Heavy- and light-chain mutations in an antibody Fv designed against ketohydroxyglutarate aldolase

Target, ketohydroxyglutarate aldolase: MISDRIERSPGEKIRVIISIREGVALDDVRDELTRMGLGIENMIPGPIQVITGSVSVKDISRLADVRDVEKIEYDGMVYAL

Starting Fv, numbered sequentially along each chain: VH: QVQLVQSGAEVKKPGSSVKVSCKASGGSFLHYIYSWVRQAPGQGLEWMGWIAPLLDTTNYAQKFQGRVIITADESSNTAYMELNSLKSEDTAVYYCAKNSEKLTITKRGIRLRELDIWGQGTMVTVSS VL: DIVLTQTPLSLPVSLGDQASISCRSSQSLLDSDGDTYLHWYLQKPGQSPKLLIYKASNRYSGVPDRFSGSGSGTDFTLKISRVEAEDLGVYFCSQSVESTSRTFGAGTKLELK

Backbone model:
């Protein structure tokens, strides 16, 4: 029978859209997210604040633990060259 | 649009196990959360658990904890539900169904949404 | 677990009647995101369940506007303004408020008198 589970490749990354609590300085949150493994692509300030980027699958839950992060949405795979 | 096609009907003896497959096509298997729901003859719907294949994360209804194993195989775009130690009351149609929304994580955990696409169901009959 | 109680369990109708189905939850289904995670499914004879209404009042794609959902907190209603033959079957409410549990009501069978 075909395997029931396939482990993710080391270094495999996904693109995410991260919603940030209103009124929080994006630079401070960006620095914390980067420390947790996020590769920043864009920061969008305003009443609806968003940081986008890439992260390894194993690190995605750590991003959710950042205080000012409200949600994390999957936005696609990033394929290695 | 995503389609879910399940494996065929099974007849099992008490004490045995069954493993039902749910193949996703027409969409991105990794993006979604898949639930298993069963329906005994003439009865209502009973949720069994879910899997988020991207995160290799599962959650099981307490009633089935210890008897159910939900897995996924990314290479075949297939989710599986295995139910062990079968009893006659496990006779039911077993459905897989998909969360309507892509995987979303909040501080409260993985967000569950409505089930927008359902498989055709797999009848499992447990008889002595 | 959150318990969903549907009434009535059986609803006999004539074609063209208005039908109303109730779902009551043991806990509020309002999430902190402001949405209410109560959904309605229809299971026609011999078929898989199909999504009708999501988040209390939103019609799923392709669902006729004679179907409407309403309610908040713990009390919810599905209405069918004019029952048609293809509407016959069993209606289930369901909740998905928390990631650890999903529950269904016992179902309401909509059937001809």
């Amino acid at each position: 029978m075909i395997s029931d589970r396939i482990e993710r490749s080391p270094g495999e990354k996904i693109r995410v859209i991260i919603s940030i609590r209103e009124g929080v300085a994006l630079d401070d949150v960006r620095d914390e997210l980067t420390r947790m493994g996020l590769g920043i692509e864009n920061m969008i300030p305003g009443p609806i604040q968003v940081i986008t980027g890439s992260v390894s699958v194993k690190d995605i839950s750590r991003l959710a633990d950042v205080r000012d992060v409200e949600k994390i949405e999957y936005d696609g795979m990033v394929y290695a060259l | 649009q995503v389609q879910l096609v399940q494996s065929g009907a099974e007849v099992k003896k008490p004490g045995s196990s069954v493993k039902v497959s749910c193949k996703a096509s027409g969409g991105s298997f990794l993006h979604y959360i898949y639930s298993w729901v069963r329906q005994a003859p003439g009865q209502g719907l009973e949720w069994m658990g879910w899997i988020a294949p991207l995160l290799d994360t599962t959650n099981y209804a307490q009633k089935f904890q210890g008897r159910v194993i939900i897995t996924a195989d990314e290479s075949s775009n297939t989710a599986y539900m295995e139910l062990n130690s079968l009893k006659s009351e496990d006779t039911a149609v077993y459905y897989c169904a998909k969360n309507s929304e892509k995987l979303t994580i909040t501080k409260r955990g993985i967000r569950l949404r409505e089930l927008d696409i359902w498989g055709q169901g797999t009848m499992v009959t447990v008889s002595s | 677990d959150i318990v969903l109680t549907q009434t009535p369990l059986s609803l006999p109708v004539s074609l063209g009647d208005q039908a109303s189905i109730s779902c009551r939850s043991s806990q509020s289904l309002l999430d902190s995101d402001g949405d209410t995670y109560l959904h309605w499914y229809l299971q026609k004879p011999g078929q898989s369940p199909k999504l009708l209404i999501y988040k209390a009042s939103n019609r799923y794609s392709g669902v006729p506007d004679r179907f409407s959902g309403s309610g908040s907190g713990t009390d919810f209603t599905l209405k069918i303004s004019r029952v048609e033959a293809e509407d016959l079957g069993v209606y289930f409410c369901s909740q998905s408020v928390e990631s650890t549990s999903r529950t269904f009501g016992a179902g309401t069978k909509l059937e001809l008198k």

All structures are computer models, and every effect on binding is predicted from their interfaces rather than measured.

Design 1. Heavy L55I+I105D is expected to weaken binding greatly relative to the starting Fv, which remains the working design. Heavy Ile105, in CDR-H3, originally packs against target Ile60 and forms a main-chain hydrogen bond with target Ile72, while heavy Leu55, in CDR-H2, grazes target Val57 and Ile60. The variant yields no reliable bound model. A carboxylate probably suits this hydrophobic patch poorly, although the two mutations cannot be separated.

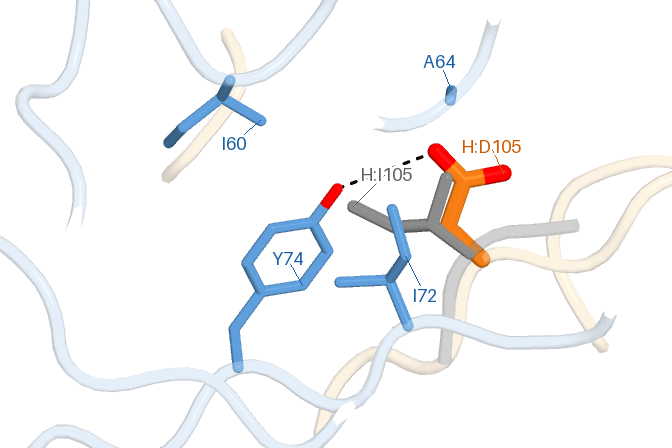
Heavy I105D near target Ile60, Ala64, Ile72 and Tyr74, with the old side chain in gray, the new one in orange and target residues in blue. These views use one predicted model apiece and draw its polar contacts as dashes; the discussion ignores those that don't recur across predictions.

Design 2. For the heavy S28T+K102P+R113H variant, predicted affinity improves, and this becomes the working design. Heavy Lys102 only brushes target Tyr74, whereas proline packs against it and may also stiffen CDR-H3. Two like-charge pairings disappear: heavy Glu101 with target Glu73, and heavy Arg111 with target Lys71. Heavy positions 28 and 113 have no lasting contact before or after. Better packing and less repulsion are plausible causes, but no single mutation can be credited.

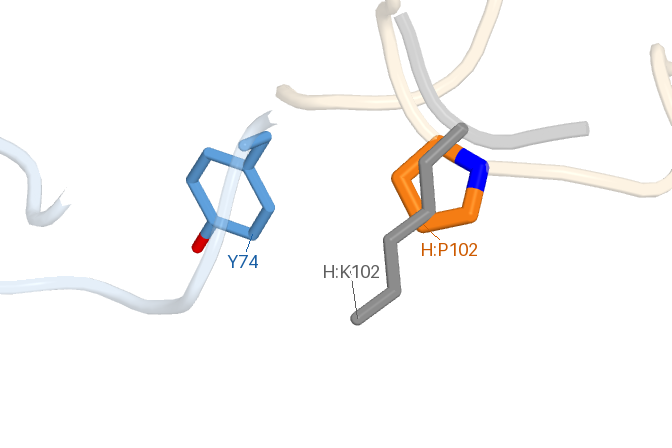
Heavy K102P beside target Tyr74.

Design 3. As a result of heavy L55Q+P102L, computed affinity falls sharply, and design 2 is retained. No convincing complex is obtained. Glutamine puts a polar amide where heavy Leu55 skims target Val57 and Ile60, and leucine removes the proline ring that rests on target Tyr74. Either could be responsible.

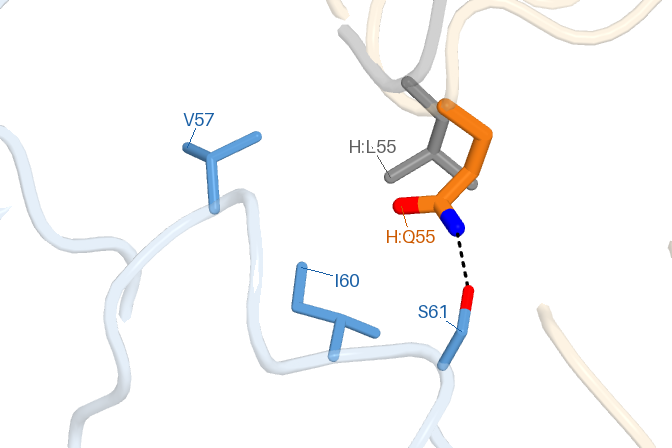
Heavy L55Q near target Val57, Ile60 and Ser61.

Design 4. Heavy L55M+P102I+L103R: modelled binding deteriorates severely versus the working design, and the mutations are dropped. In design 2, heavy Pro102 packs on target Tyr74 and heavy Leu103 bonds to that residue backbone to backbone. The variant has no dependable placement. Arginine could in principle make the same bond, so altered loop shape is one possible cause, alongside the change at heavy Leu55.

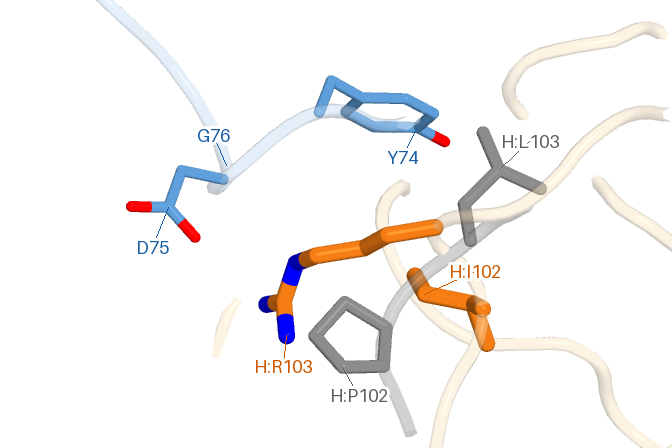
Heavy L103R and P102I near target Tyr74, Asp75 and Gly76.

Design 5. Heavy L55P+K107R is a large predicted loss for binding and is not kept. Heavy Lys107 donates hydrogen bonds to the backbone of target Ala64 and Val66, where a helix gives way to a loop, and packs against target Arg67. Arginine instead bonds to the backbone of target Val69 and approaches the like charge of target Arg21. Lysine's compact ammonium group seems to fit these carbonyls better. Heavy Pro55 may also contribute, as it keeps a faint contact with target Val57 but none with Ile60.

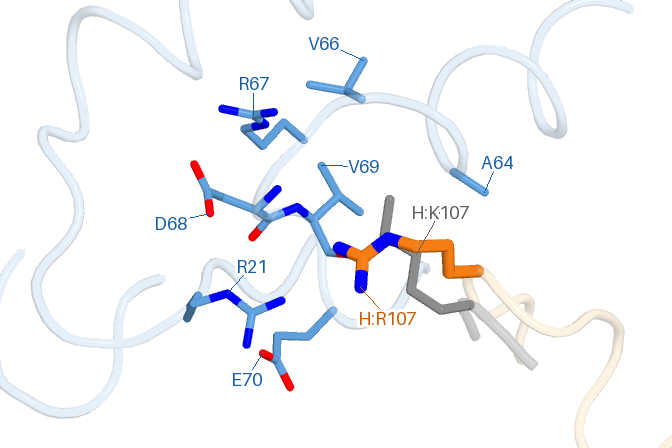
Heavy K107R among target Arg21, Ala64, Val66, Arg67 and Val69.

Design 6. The expectation is that heavy L103Q+T104I+I105K weakens binding markedly, so design 2 stands. These residues run along a target strand: heavy Leu103 and Ile105 pair with the backbone of target Tyr74 and Ile72, and heavy Thr104 lies against target Lys71. No trustworthy bound arrangement emerges. A charge facing target Ile60 is a likely liability, though the whole stretch changes at once.

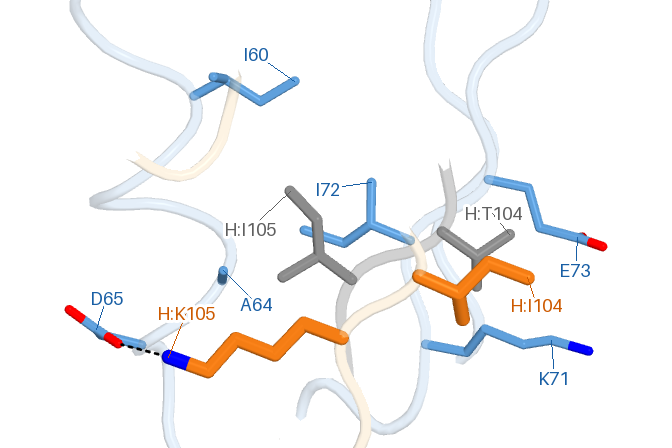
Heavy I105K and T104I near target Ile60, Lys71, Ile72 and Glu73.

Design 7. For the heavy L30H+D56W+L103Y variant, predicted affinity declines steeply, and the set is discarded. Beforehand, heavy Leu30 lightly contacts target Arg8 and Glu12, heavy Asp56 grazes target Arg5, and heavy Leu103 bonds to the backbone of target Tyr74. The variant cannot be placed with confidence. The new rings may crowd the interface, and tryptophan removes a negative charge near target Arg5.

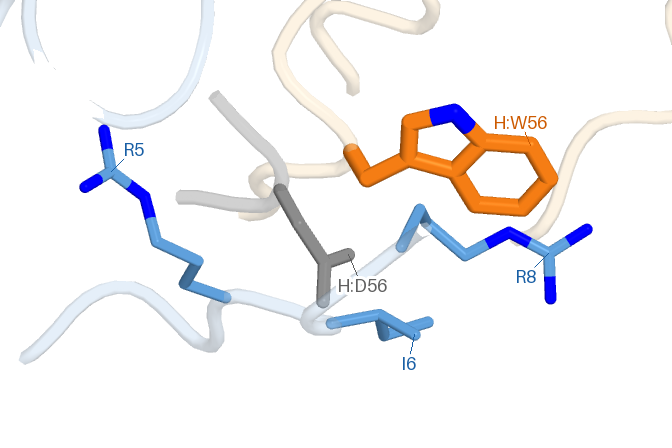
Heavy D56W near target Arg5, Ile6 and Arg8.

Design 8. With heavy L54V+L55Y+L103T, computed affinity decreases greatly, and design 2 is kept. Heavy Leu54 packs against target Ile14, Val57 and Tyr74, but the shorter valine misses Val57. Heavy Tyr55 packs on target Ile60, and heavy Thr103 preserves the main-chain bond to target Tyr74. Heavy Leu30 gains packing on that tyrosine while heavy Pro102 loses it. The new contacts apparently do not compensate for those lost.

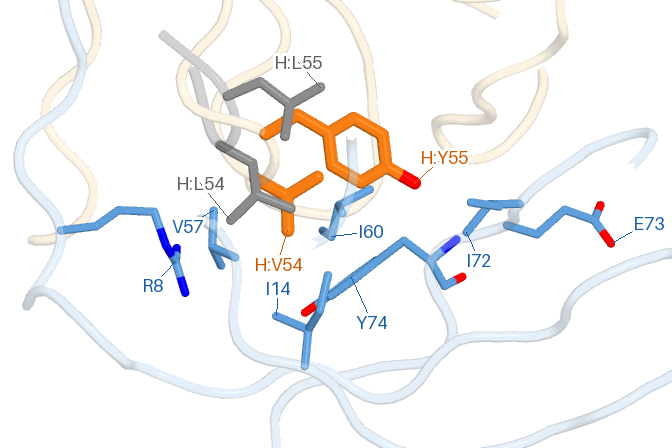
Heavy L54V and L55Y near target Ile14, Val57, Ile60 and Tyr74.

Design 9. Heavy H31S+L54F+I105L: predicted binding falls far below that of the working design, which is unchanged. No credible complex forms. Serine offers less surface than heavy His31, in CDR-H1, for packing on target Tyr74. Phenylalanine may overfill the space heavy Leu54 occupies by target Ile14 and Val57, and leucine lacks the β-branching that may help heavy Ile105 hold a strand conformation.

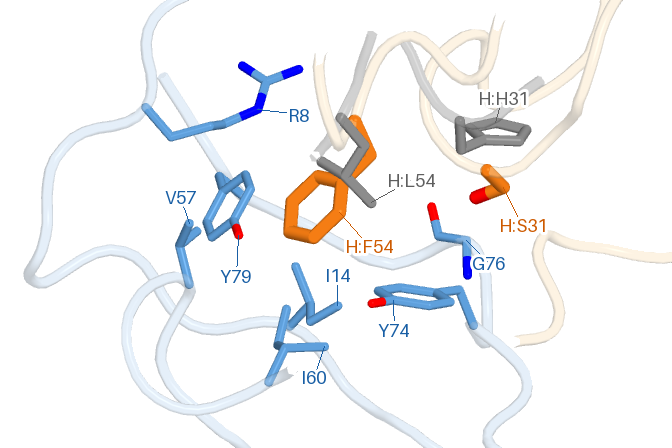
Heavy L54F and H31S near target Ile14, Val57 and Tyr74.

Design 10. Heavy L54Y+L55I+I105L is a major loss for modelled binding and is set aside. The original side chains meet target Ile14, Val57, Ile60 and Tyr74, but the variant's contacts are too uncertain to read. As in design 9, an aromatic residue at heavy 54 accompanies leucine at heavy 105. Hydrophobicity alone appears insufficient here, and shape probably matters too.

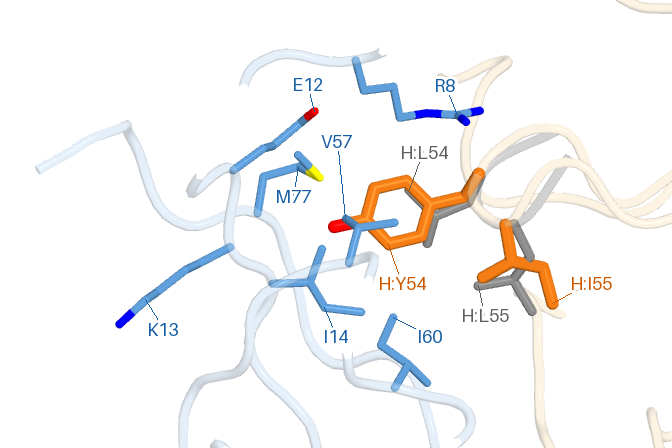
Heavy L54Y and L55I, with the variant laid onto the earlier design's pose, near target Ile14, Val57 and Ile60.

Design 11. Heavy L30S+R111V is expected to strengthen binding, and it becomes the working design. Serine gives up the marginal contacts of heavy Leu30 with target Arg8 and Glu12, and heavy position 111 has no persistent contact as either arginine or valine. The Fv shifts on the target, and heavy Thr106 now packs against target Lys71. The benefit is probably indirect, arising from this repositioning, and belongs to the pair.

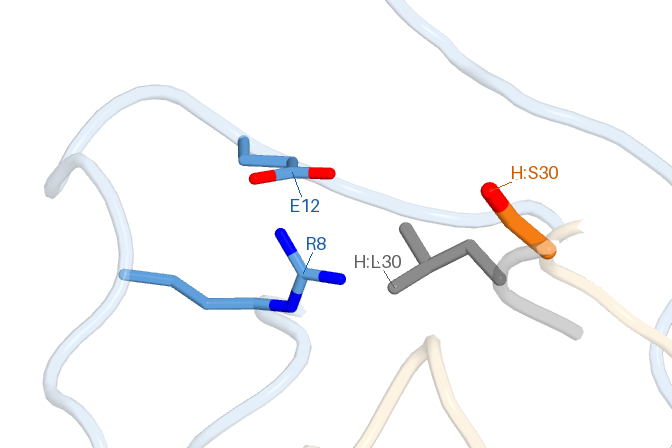
Heavy L30S near target Arg8 and Glu12.

Design 12. For the heavy D56Y+P102R variant, predicted affinity drops heavily, so design 11 is retained. Heavy Asp56, which by now packs on target Ile6 and hydrogen-bonds to its backbone, gives way to a tyrosine lying against target Arg8. Heavy Arg102 still packs on target Tyr74, and heavy His31 gains a hydrogen bond to it as the Fv moves. Losing the aspartate's bond or the proline's rigidity may outweigh these contacts.

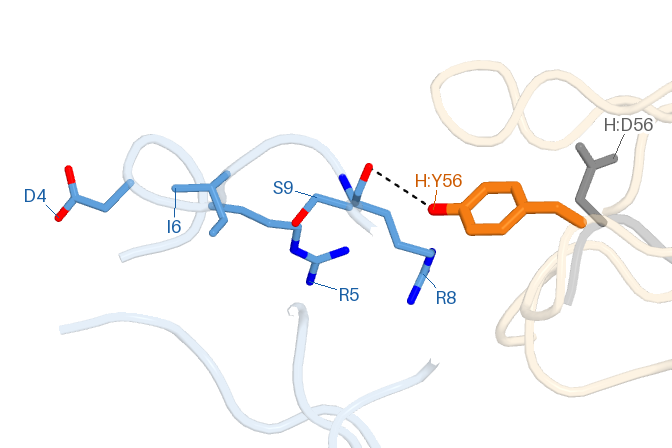
Heavy D56Y near target Arg5, Ile6 and Arg8.

Design 13. As a result of heavy H31I+T58A, computed affinity decreases, and neither mutation is kept. Heavy Ile31 packs on target Tyr74 as histidine does, but heavy Leu54 no longer reaches that ring. Alanine removes the slight contact of heavy Thr58 with target Ser3. These small changes do not clearly identify a cause.

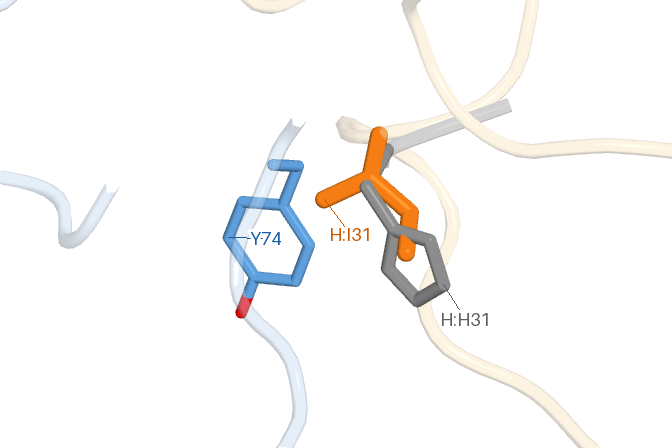
Heavy H31I beside target Tyr74.

Design 14. Heavy L54R+L55Y+N59Y: modelled binding worsens drastically versus design 11, which stays in place. No reliable complex is found. Arginine brings a charge to the hydrophobic site that heavy Leu54 fills among target Ile14, Val57 and Tyr74, and tyrosine adds bulk next door. Heavy Asn59 has no regular contact to lose, so the other two mutations are likelier causes.

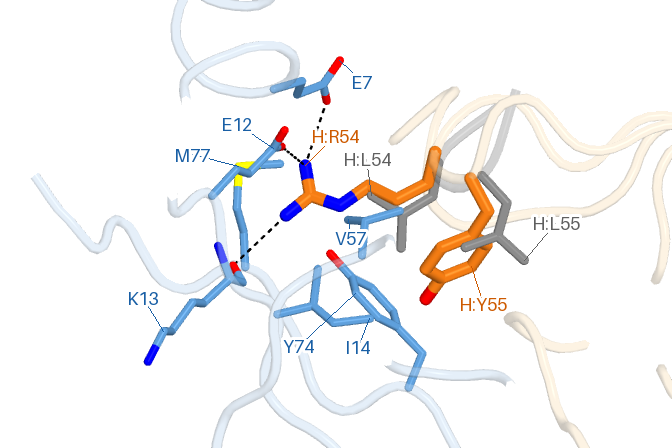
Heavy L54R and L55Y near target Ile14, Val57 and Tyr74.

Design 15. Heavy H31V+A52L is a predicted gain for binding and becomes the working design. Heavy Val31 maintains packing on target Tyr74, while heavy position 52 makes no sustained contact before or after. Heavy Leu54 loses its packing on target Tyr74, as it does in design 13, and heavy Lys107 no longer packs on target Arg67. The contacts do not explain the gain, although heavy Leu52 might support the loops from within.

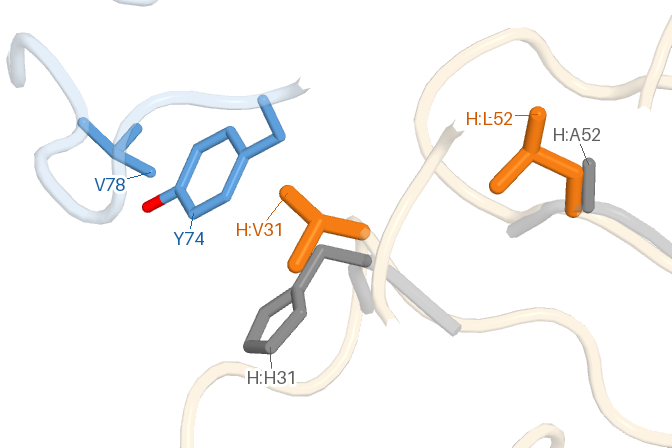
Heavy H31V and A52L near target Tyr74 and Val78.

Design 16. The prediction is that heavy E101N with light A56V leaves binding about unchanged, so design 15 is retained. Neither position contacts the target consistently in either form. Heavy Glu101 is already clear of target Glu73, so removing its charge presumably relieves little repulsion.

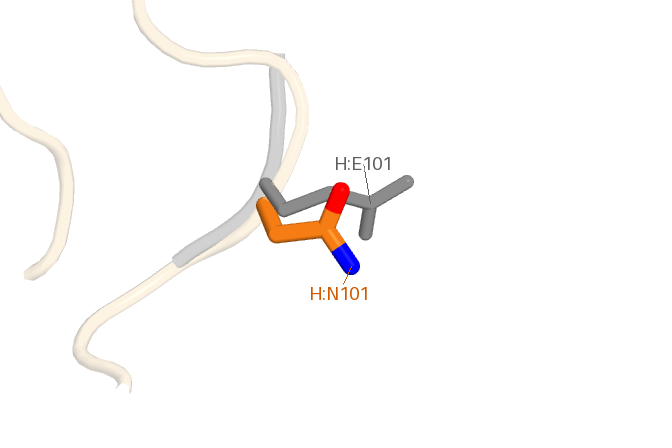
Heavy E101N, with no target residue close enough to be drawn.

Design 17. For the heavy P102Q+L103K+T106G variant, computed affinity declines sharply, and the mutations are not adopted. They replace heavy Pro102 and Leu103, which engage target Tyr74 through packing and a main-chain bond, and heavy Thr106, which rests on target Lys71. The bound arrangement becomes uncertain. Removing a proline while adding a glycine may leave CDR-H3 too flexible to pair with the target strand.

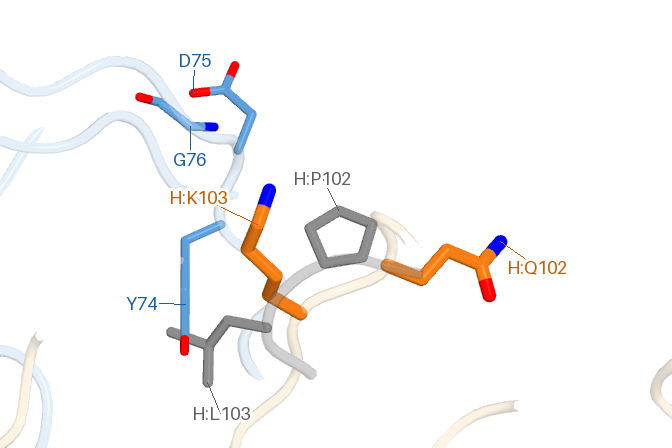
Heavy L103K and P102Q near target Tyr74, Asp75 and Gly76.

Design 18. With heavy R108K and light A56V, predicted affinity roughly holds, and the working design is unchanged. Neither site has a stable target contact before or after, and the heavy-chain mutation conserves charge, which is consistent with the neutral result.

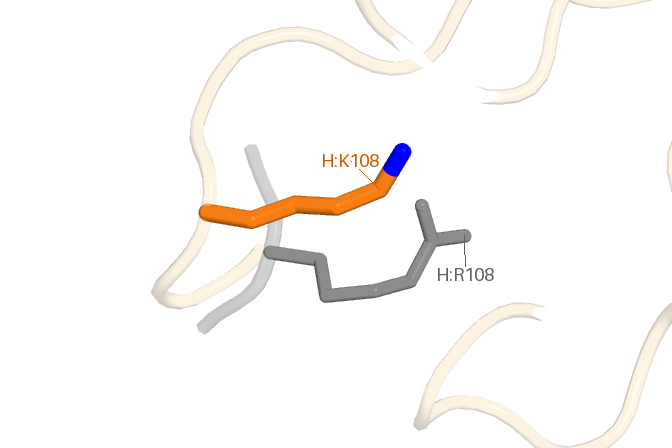
Heavy R108K, with no target residue close enough to be drawn.

Design 15 is the best overall, carrying heavy S28T+L30S+H31V+A52L+K102P+R111V+R113H and the original light chain. Its interface is modelled with confidence, and it is predicted to bind far better than the starting Fv.

Final sequence: VH: QVQLVQSGAEVKKPGSSVKVSCKASGGTFSVYIYSWVRQAPGQGLEWMGWILPLLDTTNYAQKFQGRVIITADESSNTAYMELNSLKSEDTAVYYCAKNSEPLTITKRGIVLHELDIWGQGTMVTVSS VL: DIVLTQTPLSLPVSLGDQASISCRSSQSLLDSDGDTYLHWYLQKPGQSPKLLIYKASNRYSGVPDRFSGSGSGTDFTLKISRVEAEDLGVYFCSQSVESTSRTFGAGTKLELK

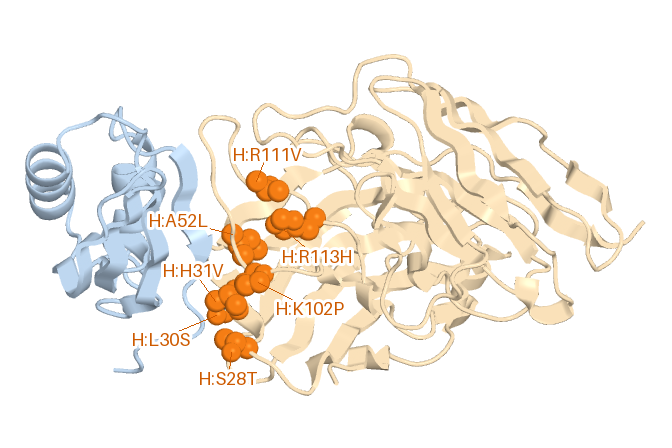
The whole final complex, with the target in pale blue, the Fv in pale orange and side chains that differ from the start as orange spheres.

The predictions favor a binder that pairs its backbone with the target strand from Glu70 to Tyr74. Heavy Leu103 and Ile105 supply the main-chain bonds to target Tyr74 and Ile72, while heavy Thr104 and Thr106 pack against target Lys71. Compact nonpolar residues, heavy Pro102 and Val31, suit target Tyr74, and heavy Leu54 fits against target Ile14 and Val57. Lysine is the favored residue at heavy 107, where it bonds to the backbone of target Ala64, Val66, Arg67 and Val69.

The models argue against charges on the hydrophobic patch, aromatic residues at heavy 54 to 56, like charges near target Lys71, Glu73 or Arg21, and a looser CDR-H3. Every design that replaces heavy Leu54, Leu55, Asp56, Leu103 or Ile105, or Pro102 once it is installed, is predicted to bind much more weakly. Because mutations always come in groups, these preferences are inferences. The predicted gains all come from keeping the backbone-pairing residues and adjusting the positions around them.